The target is a PRD domain-containing protein from Streptomyces.

Target sequence: MSSLIDLLAETVAQTSRPVSDDDRAELLVLLTLVEQQSADETLSPTQERRLAIAVHALAFVRRMRDGERLDDLGPEVFAEVPEERLRDVRQLLALYCTPRAQTPSETEVLLFALHFEAARQSTSALDLPA

Starting binder sequence: SKEELLRWYRIFAEVPVREARKAGPKALRRARTRLQGSIQAFKEVMGVSAEDLERVMEEAFAN

Co-folded model of the target and the binder:
């Protein structure tokens, strides 16, 4: 866990928004929840997917802290993710947000769910209809 | 550097595109949707332009 956060921090160290100590503390909480959910599934995400999730997690932590909102992604994007995946991610983000007096929007839930859906599709992609 | 950040995003994009090609056209459409949705976060975290990220994404789909 801390090695992933260290890699992300090293990657953006020379940008105008390097990873702060507050970012690290919140990332540790959120990414631990993400790893626990991934361990409950039979999927083992690649390092690139873990890094991409960490990027989204950092953006999410910052938006929630700053009170920023994402633009709506549109209804066709919601159709790409099963309802049960959205429910699971909503619960995960609620575990992070509720102690912080925050509420994740459905757009935030959808964005996180898209990363888990790709992993699920690669393990069950057979002749079944969409 | 900006070049390093775009190289990182390229690696992020190329793996799911390669996997989606093996799975078929529906998987490619889903991979594009996910990658387009990720551009906002990469722009916010890495400070690179959405235009540059879109270019790198499209190169991954072209290869």
């Amino acid at each position: 866990m801390s090695s992933l956060i260290d890699l992300l921090a090293e990657t953006v160290a020379q940008t105008s928004r390097p990873v702060s100590d507050d970012d690290r503390a919140e990332l540790l909480v959120l990414l631990t929840l993400v790893e626990q959910q991934s361990a409950d599934e039979t999927l083992s995400p690649t390092q690139e997917r873990r890094l991409a999730i960490a990027v989204h997690a950092l953006a999410f932590v910052r938006r929630m802290r700053d009170g920023e909102r994402l633009d709506d992604l549109g209804p066709e994007v919601f159709a790409e993710v099963p309802e049960e995946r959205l429910r699971d991610v909503r619960q995960l983000l609620a575990l992070y947000c509720t102690p912080r007096a925050q509420t994740p929007s459905e757009t935030e839930v959808l964005l996180f769910a898209l990363h888990f859906e790709a992993a699920r599709q690669s393990t069950s992609a057979l002749d079944l209809p969409a | 550097s900006k070049e390093e950040l775009l190289r990182w995003y390229r690696i992020f994009a190329e793996v799911p595109v390669r996997e989606a090609r093996k799975a078929g056209p529906k998987a490619l459409r889903r991979a594009r949707t996910r990658l387009q949705g990720s551009i906002q976060a990469f722009k916010e975290v890495m400070g690179v332009s959405a235009e540059d990220l879109e270019r790198v994404m499209e190169e991954a789909f072209a290869n």

Every structure and binding outcome here is a computed prediction, not a measurement.

## Variant 1: F42W/V45F

The predicted interface for F42W/V45F is worse than that of the parent, meaning the best design so far, here the starting minibinder. On binder helix 2, F42 rests against target V55, and V45 against target V55, L58 and A59. With both enlarged, the binder cannot be placed with confidence. This hydrophobic patch may lack room for the extra bulk, though neither change can be blamed alone. Both are dropped.

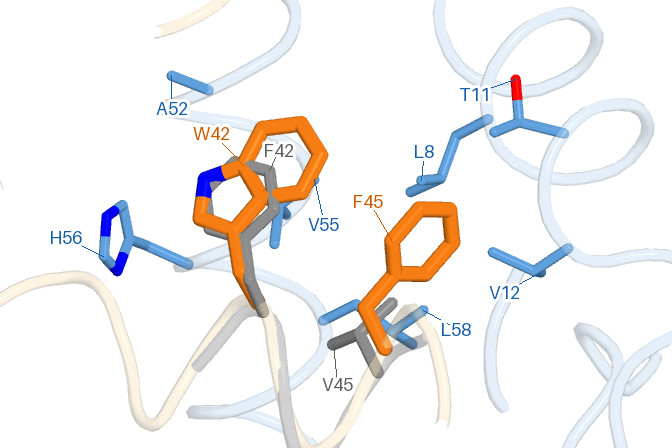
F42W/V45F laid onto the parent's pose near target A52, V55, H56 and L58, with old side chains gray, new ones orange and target residues blue. Each close-up shows one of several predicted models, with close polar atoms joined by dashes; the description keeps to bonds found in a majority of the models.

## Variant 2: P16V/R34L

Carrying P16V/R34L, the binder is predicted to attach far more firmly. Its R34 lay against target L114 and A118, close to the like charge of target R49. Leucine removes that charge and packs against target L114 and H115, plausibly a better chemical match. On binder helix 1, V16 only brushes target R49, but W8 and F12 gain contacts, perhaps because replacing proline steadies the helix. Either change could contribute, and both enter the parent.

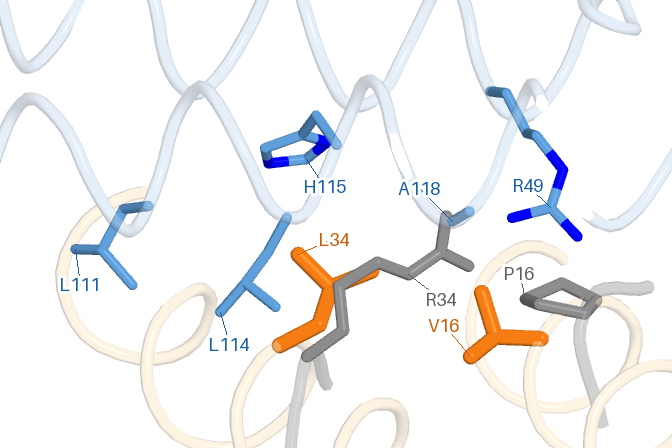
P16V/R34L with target R49, L114, H115 and A118.

## Variant 3: V15F

The modelled effect of V15F is to reduce target engagement relative to the parent. Valine at this helix 1 position leans on target E48, whereas phenylalanine meets target T46 and R49. A large aromatic ring may be a poor match for this polar surface. Valine stays.

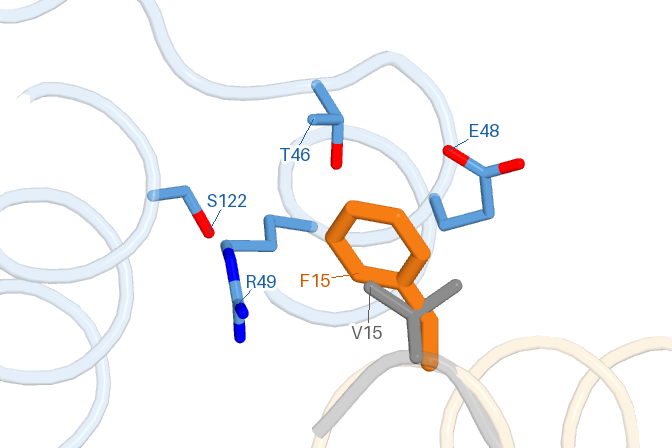
V15F beside target T46, E48 and R49.

## Variant 4: E19R

For E19R, the computed interface is far worse than the parent's. E19, on binder helix 1, lightly touches target R49 and S122. Arginine instead forms a salt bridge with target E117 and a hydrogen bond to the backbone of target E80. The pose shifts, and binder W8 loses target L8, T11 and V55. The reversed charge seems to draw the binder toward new partners at the expense of existing packing, and the change is discarded.

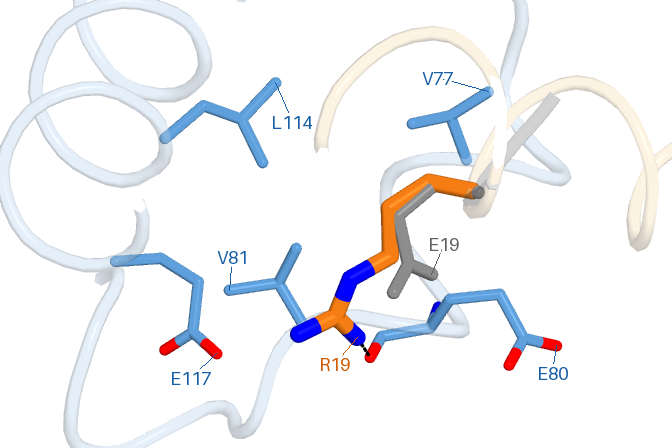
E19R near target E80, L114 and E117, with the parent laid onto the new pose.

## Variant 5: L5K/A23V

With L5K/A23V, the binder is expected to hold the target far less firmly. On helix 1, L5 packs against target T11, while lysine only grazes target T11 and T15. Binder residue 23 skims target Q121 as either alanine or valine. Lost hydrophobic packing may matter, but these small differences do not explain so large a drop. Neither change is kept.

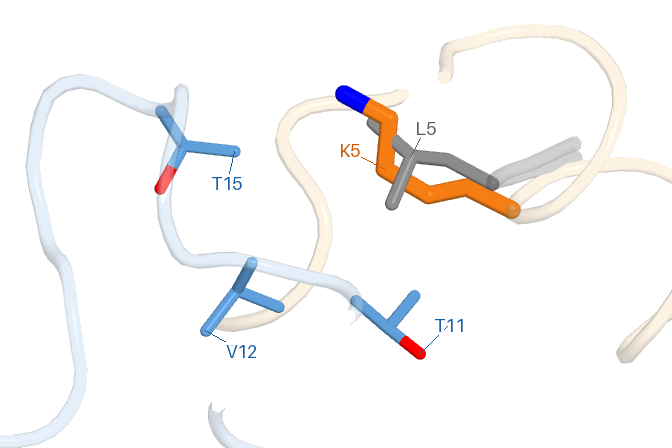
L5K with target T11, V12 and T15.

## Variant 6: R29H/Q40E

R29H/Q40E greatly reduces predicted engagement. On the parent's helix 2, R29 makes a salt bridge with target E80, and Q40 lies against target L70. The variant has no reliable pose to inspect. Both changes make the binder more negative, which may be unwelcome near acidic target residues, but their effects cannot be separated. The parent stands.

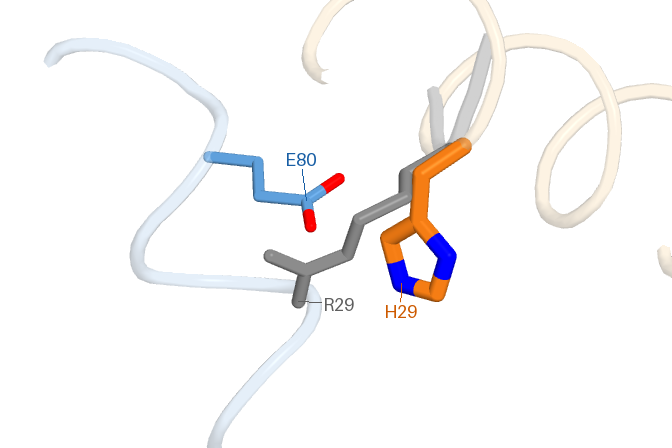
R29H laid onto the parent's pose beside target E80.

## Variant 7: W8P

The modelled interface for W8P is better than the parent's. Tryptophan on helix 1 spans target L7, L8, T11, L51 and V55, and proline keeps only T11. Binder R30 also loses its packing against target E80, but binder E19 gains a salt bridge with target R49 and a hydrogen bond to target S122. Proline usually disrupts helices, so the result is surprising; removing the bulky ring may let helix 1 settle more favorably. W8P is carried forward.

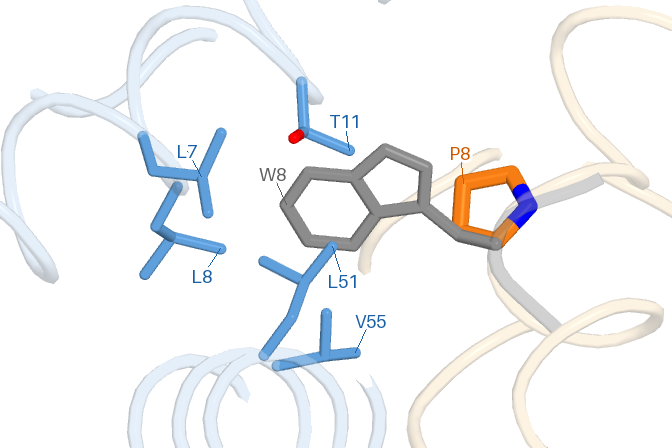
W8P among target L7, L8, T11, L51 and V55.

## Variant 8: V45A

Carrying V45A, the binder is predicted to attach far less firmly. Its valine fits against target V55, L58 and A59, and with alanine no dependable pose emerges. Alanine is probably too short to fill this hydrophobic patch. Alongside F42W/V45F, this suggests a preference for a medium side chain, and valine is retained.

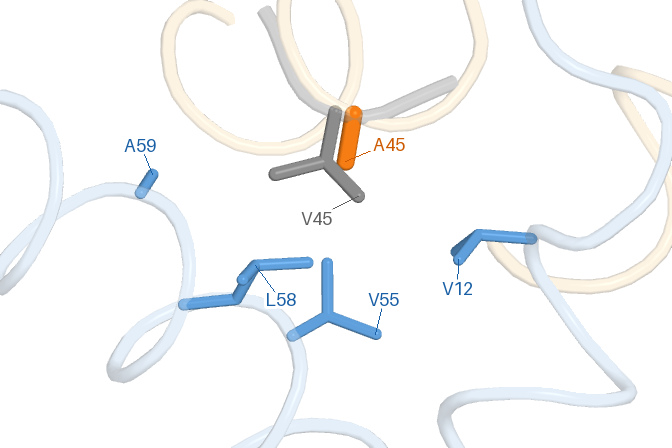
V45A with target V12, V55, L58 and A59.

## Variant 9: E19Q/E44R

E19Q/E44R leaves computed engagement comparable to the parent's. Binder residue 19 gives up target R49 and S122 for target L114 and a hydrogen bond to the backbone of target V77. On helix 2, residue 44 loses its salt bridge with target R63 and ends up near the like charge of target R17. Because the pose is different, the tie says little about either change in the original arrangement. Neither is adopted.

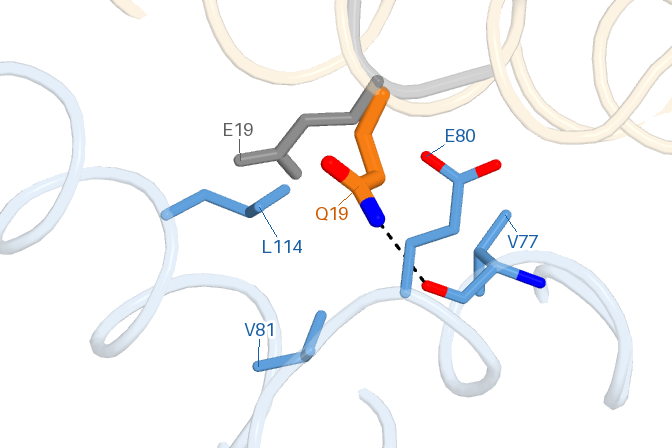
E19Q near target V77, E80 and L114, with the parent laid onto the new pose.

## Variant 10: A27I/R30Y

The predicted interface for A27I/R30Y is worse than the parent's. On helix 2, I27 packs against target Q121, which alanine only approached. Y30 keeps arginine's hydrogen bond to the backbone of target E80 and lies against target E80, E117 and Q121, but loses the hydrogen bond to Q121. Binder F12 also leaves target H115. The added bulk may disturb the neighboring fit, and both changes are dropped.

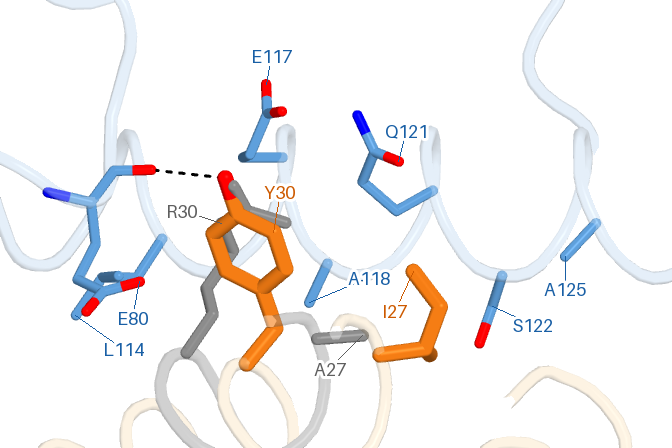
A27I/R30Y with target E80, E117, A118 and Q121.

## Variant 11: I11S

With I11S, the binder is expected to attach more firmly. Isoleucine on helix 1 presses against target E48, which serine hardly reaches. Elsewhere, binder V15, E19 and R30 gain packing against target T46, S122 and A118, respectively. A small polar residue probably suits the charged neighbor and lets other positions sit closer. I11S joins the parent.

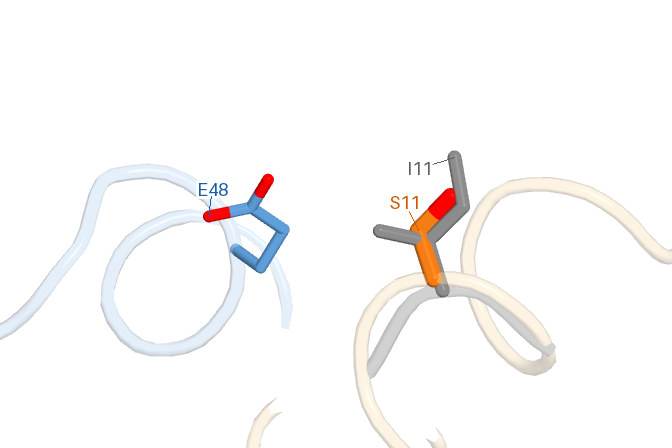
I11S beside target E48.

## Variant 12: M46F

Modelled engagement with M46F is about the same as the parent's. Methionine on helix 2 contacts target T11. Phenylalanine adds target V12 and V55, and binder V45 also reaches V12. There appears to be room for a ring, but additional contacts need not improve a design. Methionine stays.

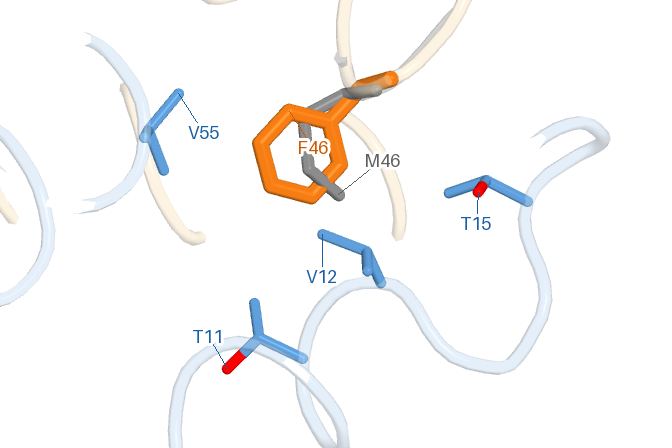
M46F with target T11, V12, T15 and V55.

## Variant 13: R30I/E44V

For R30I/E44V, the computed interface is better than the parent's. Binder residue 30 exchanges hydrogen bonds to target E80 and Q121 for broader packing across target L114, E117, A118 and Q121. Binder K26 and L34 gain contacts, while F12 and E19 lose some. V44 gives up the salt bridge with target R63 and just grazes target A59. A compact hydrophobic fit at binder position 30 is a plausible cause, although no variant isolates it. Both changes are kept.

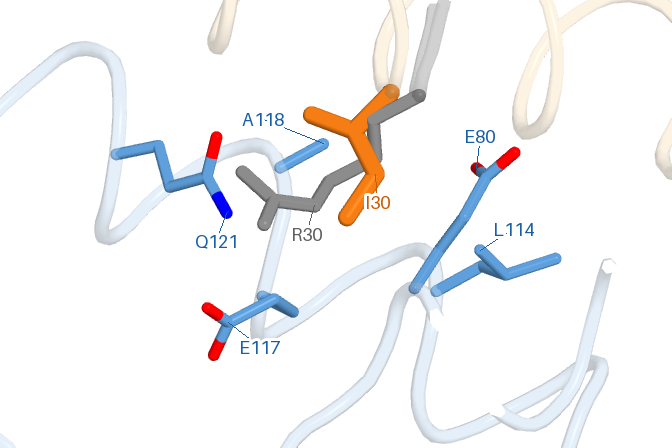
R30I among target L114, E117, A118 and Q121.

## Variant 14: V15A/R29K

Carrying V15A/R29K, the binder is predicted to attach about as firmly as the parent. Alanine keeps target E48 but loses target T46, while lysine forms a salt bridge with target E80, which arginine scarcely touches in this parent. A small loss and a small gain may cancel, or both may be unimportant. The parent is unchanged.

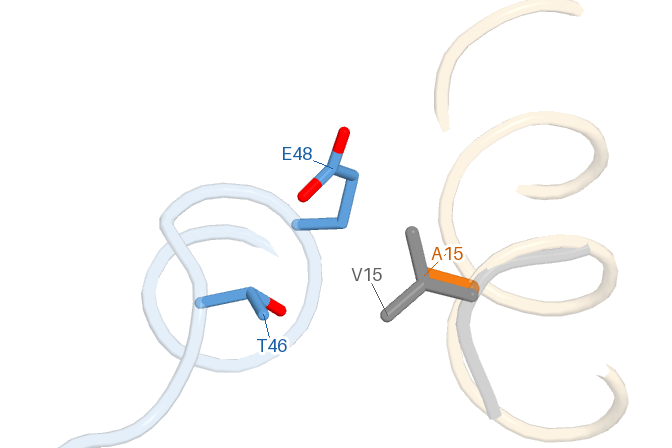
V15A beside target T46 and E48.

## Variant 15: A20V/F42V

The predicted effect of A20V/F42V is a large reduction in engagement. On helix 1, residue 20 loses its faint contact with target S122. Binder residue 42 keeps target V55 but trades target A52 for H56. Further along the interface, binder I30 leaves target L114, and binder T33 loses its hydrogen bond to target E80. Helix 2 appears less well seated, and the pair is discarded.

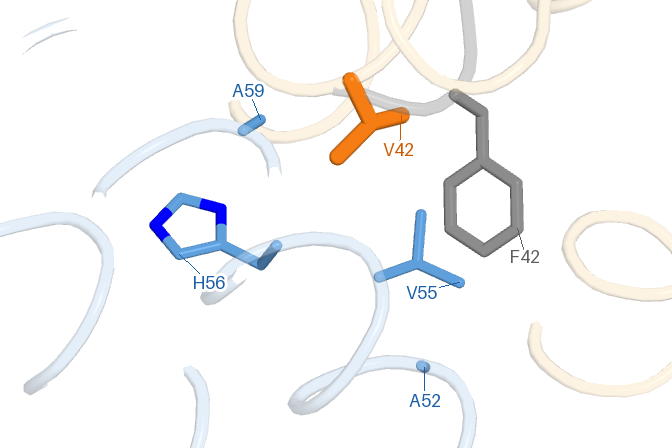
F42V with target A52, V55, H56 and A59.

## Variant 16: F42V

The modelled interface for F42V alone is worse than the parent's. Valine again trades target A52 for H56, while binder I30 and L34 lose target L114 and A118, respectively. It probably lacks the ring's reach. The drop is smaller than for A20V/F42V, suggesting that A20V adds a cost in that pair. Phenylalanine stays.

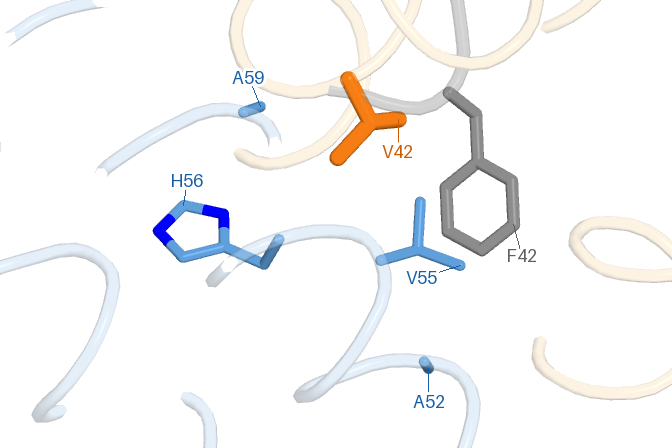
F42V near target A52, V55, H56 and A59.

## Variant 17: L5H/L34Y

With L5H/L34Y, the binder is expected to hold on about as firmly as the parent. Its residue 5 is now peripheral, skimming target T15 before and after. Y34 preserves leucine's packing against target L114, H115 and A118 and adds a hydrogen bond to H115. The site seems to tolerate a larger uncharged residue, but neither change is carried forward.

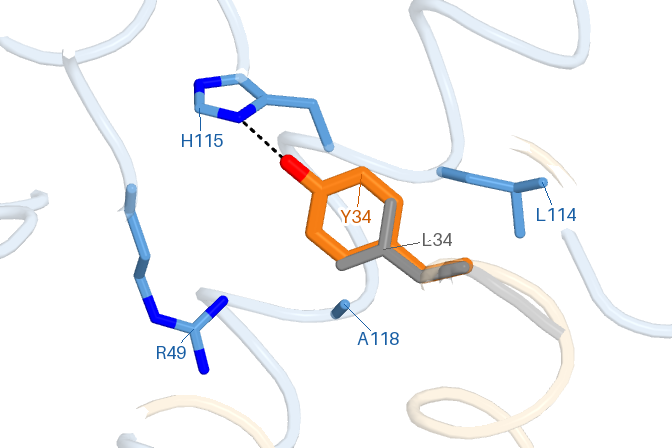
L34Y with target R49, L114, H115 and A118.

## Variant 18: F42H

F42H leaves predicted engagement comparable to the parent's. Histidine covers target A52 and V55 just as phenylalanine does. Since valine fares worse, a flat ring of about this size may matter more than hydrophobicity alone. The parent is retained.

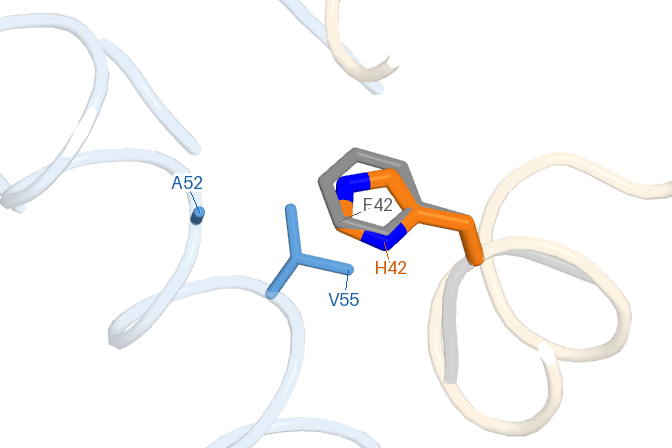
F42H beside target A52 and V55.

## What the predictions favor

The best design is variant 13, which carries W8P/I11S/P16V/R30I/R34L/E44V. It is predicted to bind far better than the start, with a confidently modelled interface.

Final binder sequence: SKEELLRPYRSFAEVVVREARKAGPKALRIARTLLQGSIQAFKVVMGVSAEDLERVMEEAFAN

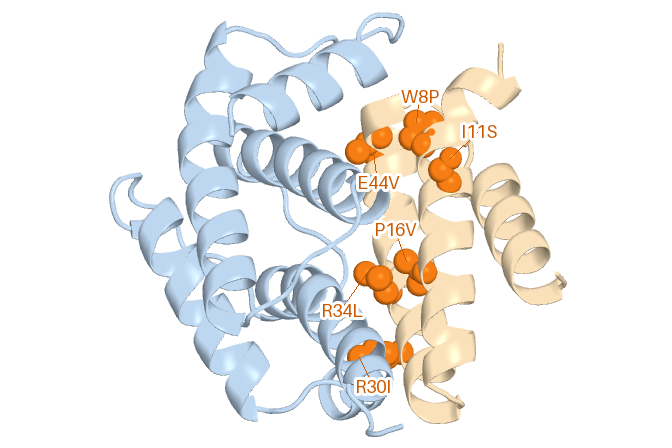
The whole final complex, with the target pale blue, the binder pale orange and side chains that differ from the start as orange spheres.

The predictions favor a binder whose helix 2 fits two largely hydrophobic patches. Against target A52, V55, L58 and A59, they favor valine at binder position 45 and a modest ring, phenylalanine or histidine, at 42. Against target L114, H115 and A118, they favor designs with isoleucine at binder position 30 and leucine or tyrosine at 34, though that evidence comes from paired changes.

On helix 1, the favored design has compact residues at 8 and 11, valine at 15 and 16, and F12 against target R49 and A52. Polar contacts complete the fit, with binder E19 pairing with target R49 and binder T33 hydrogen bonding to target E80.

In the binder, the predictions argue against alanine at 45, valine at 42, phenylalanine at 15 and arginine at 19. They also disfavor enlarging 42 and 45 together or 27 and 30 together, and the pairs L5K/A23V, R29H/Q40E and A20V/F42V. Overall, they favor side chains matched in size and charge to the local surface over those that simply touch more of it.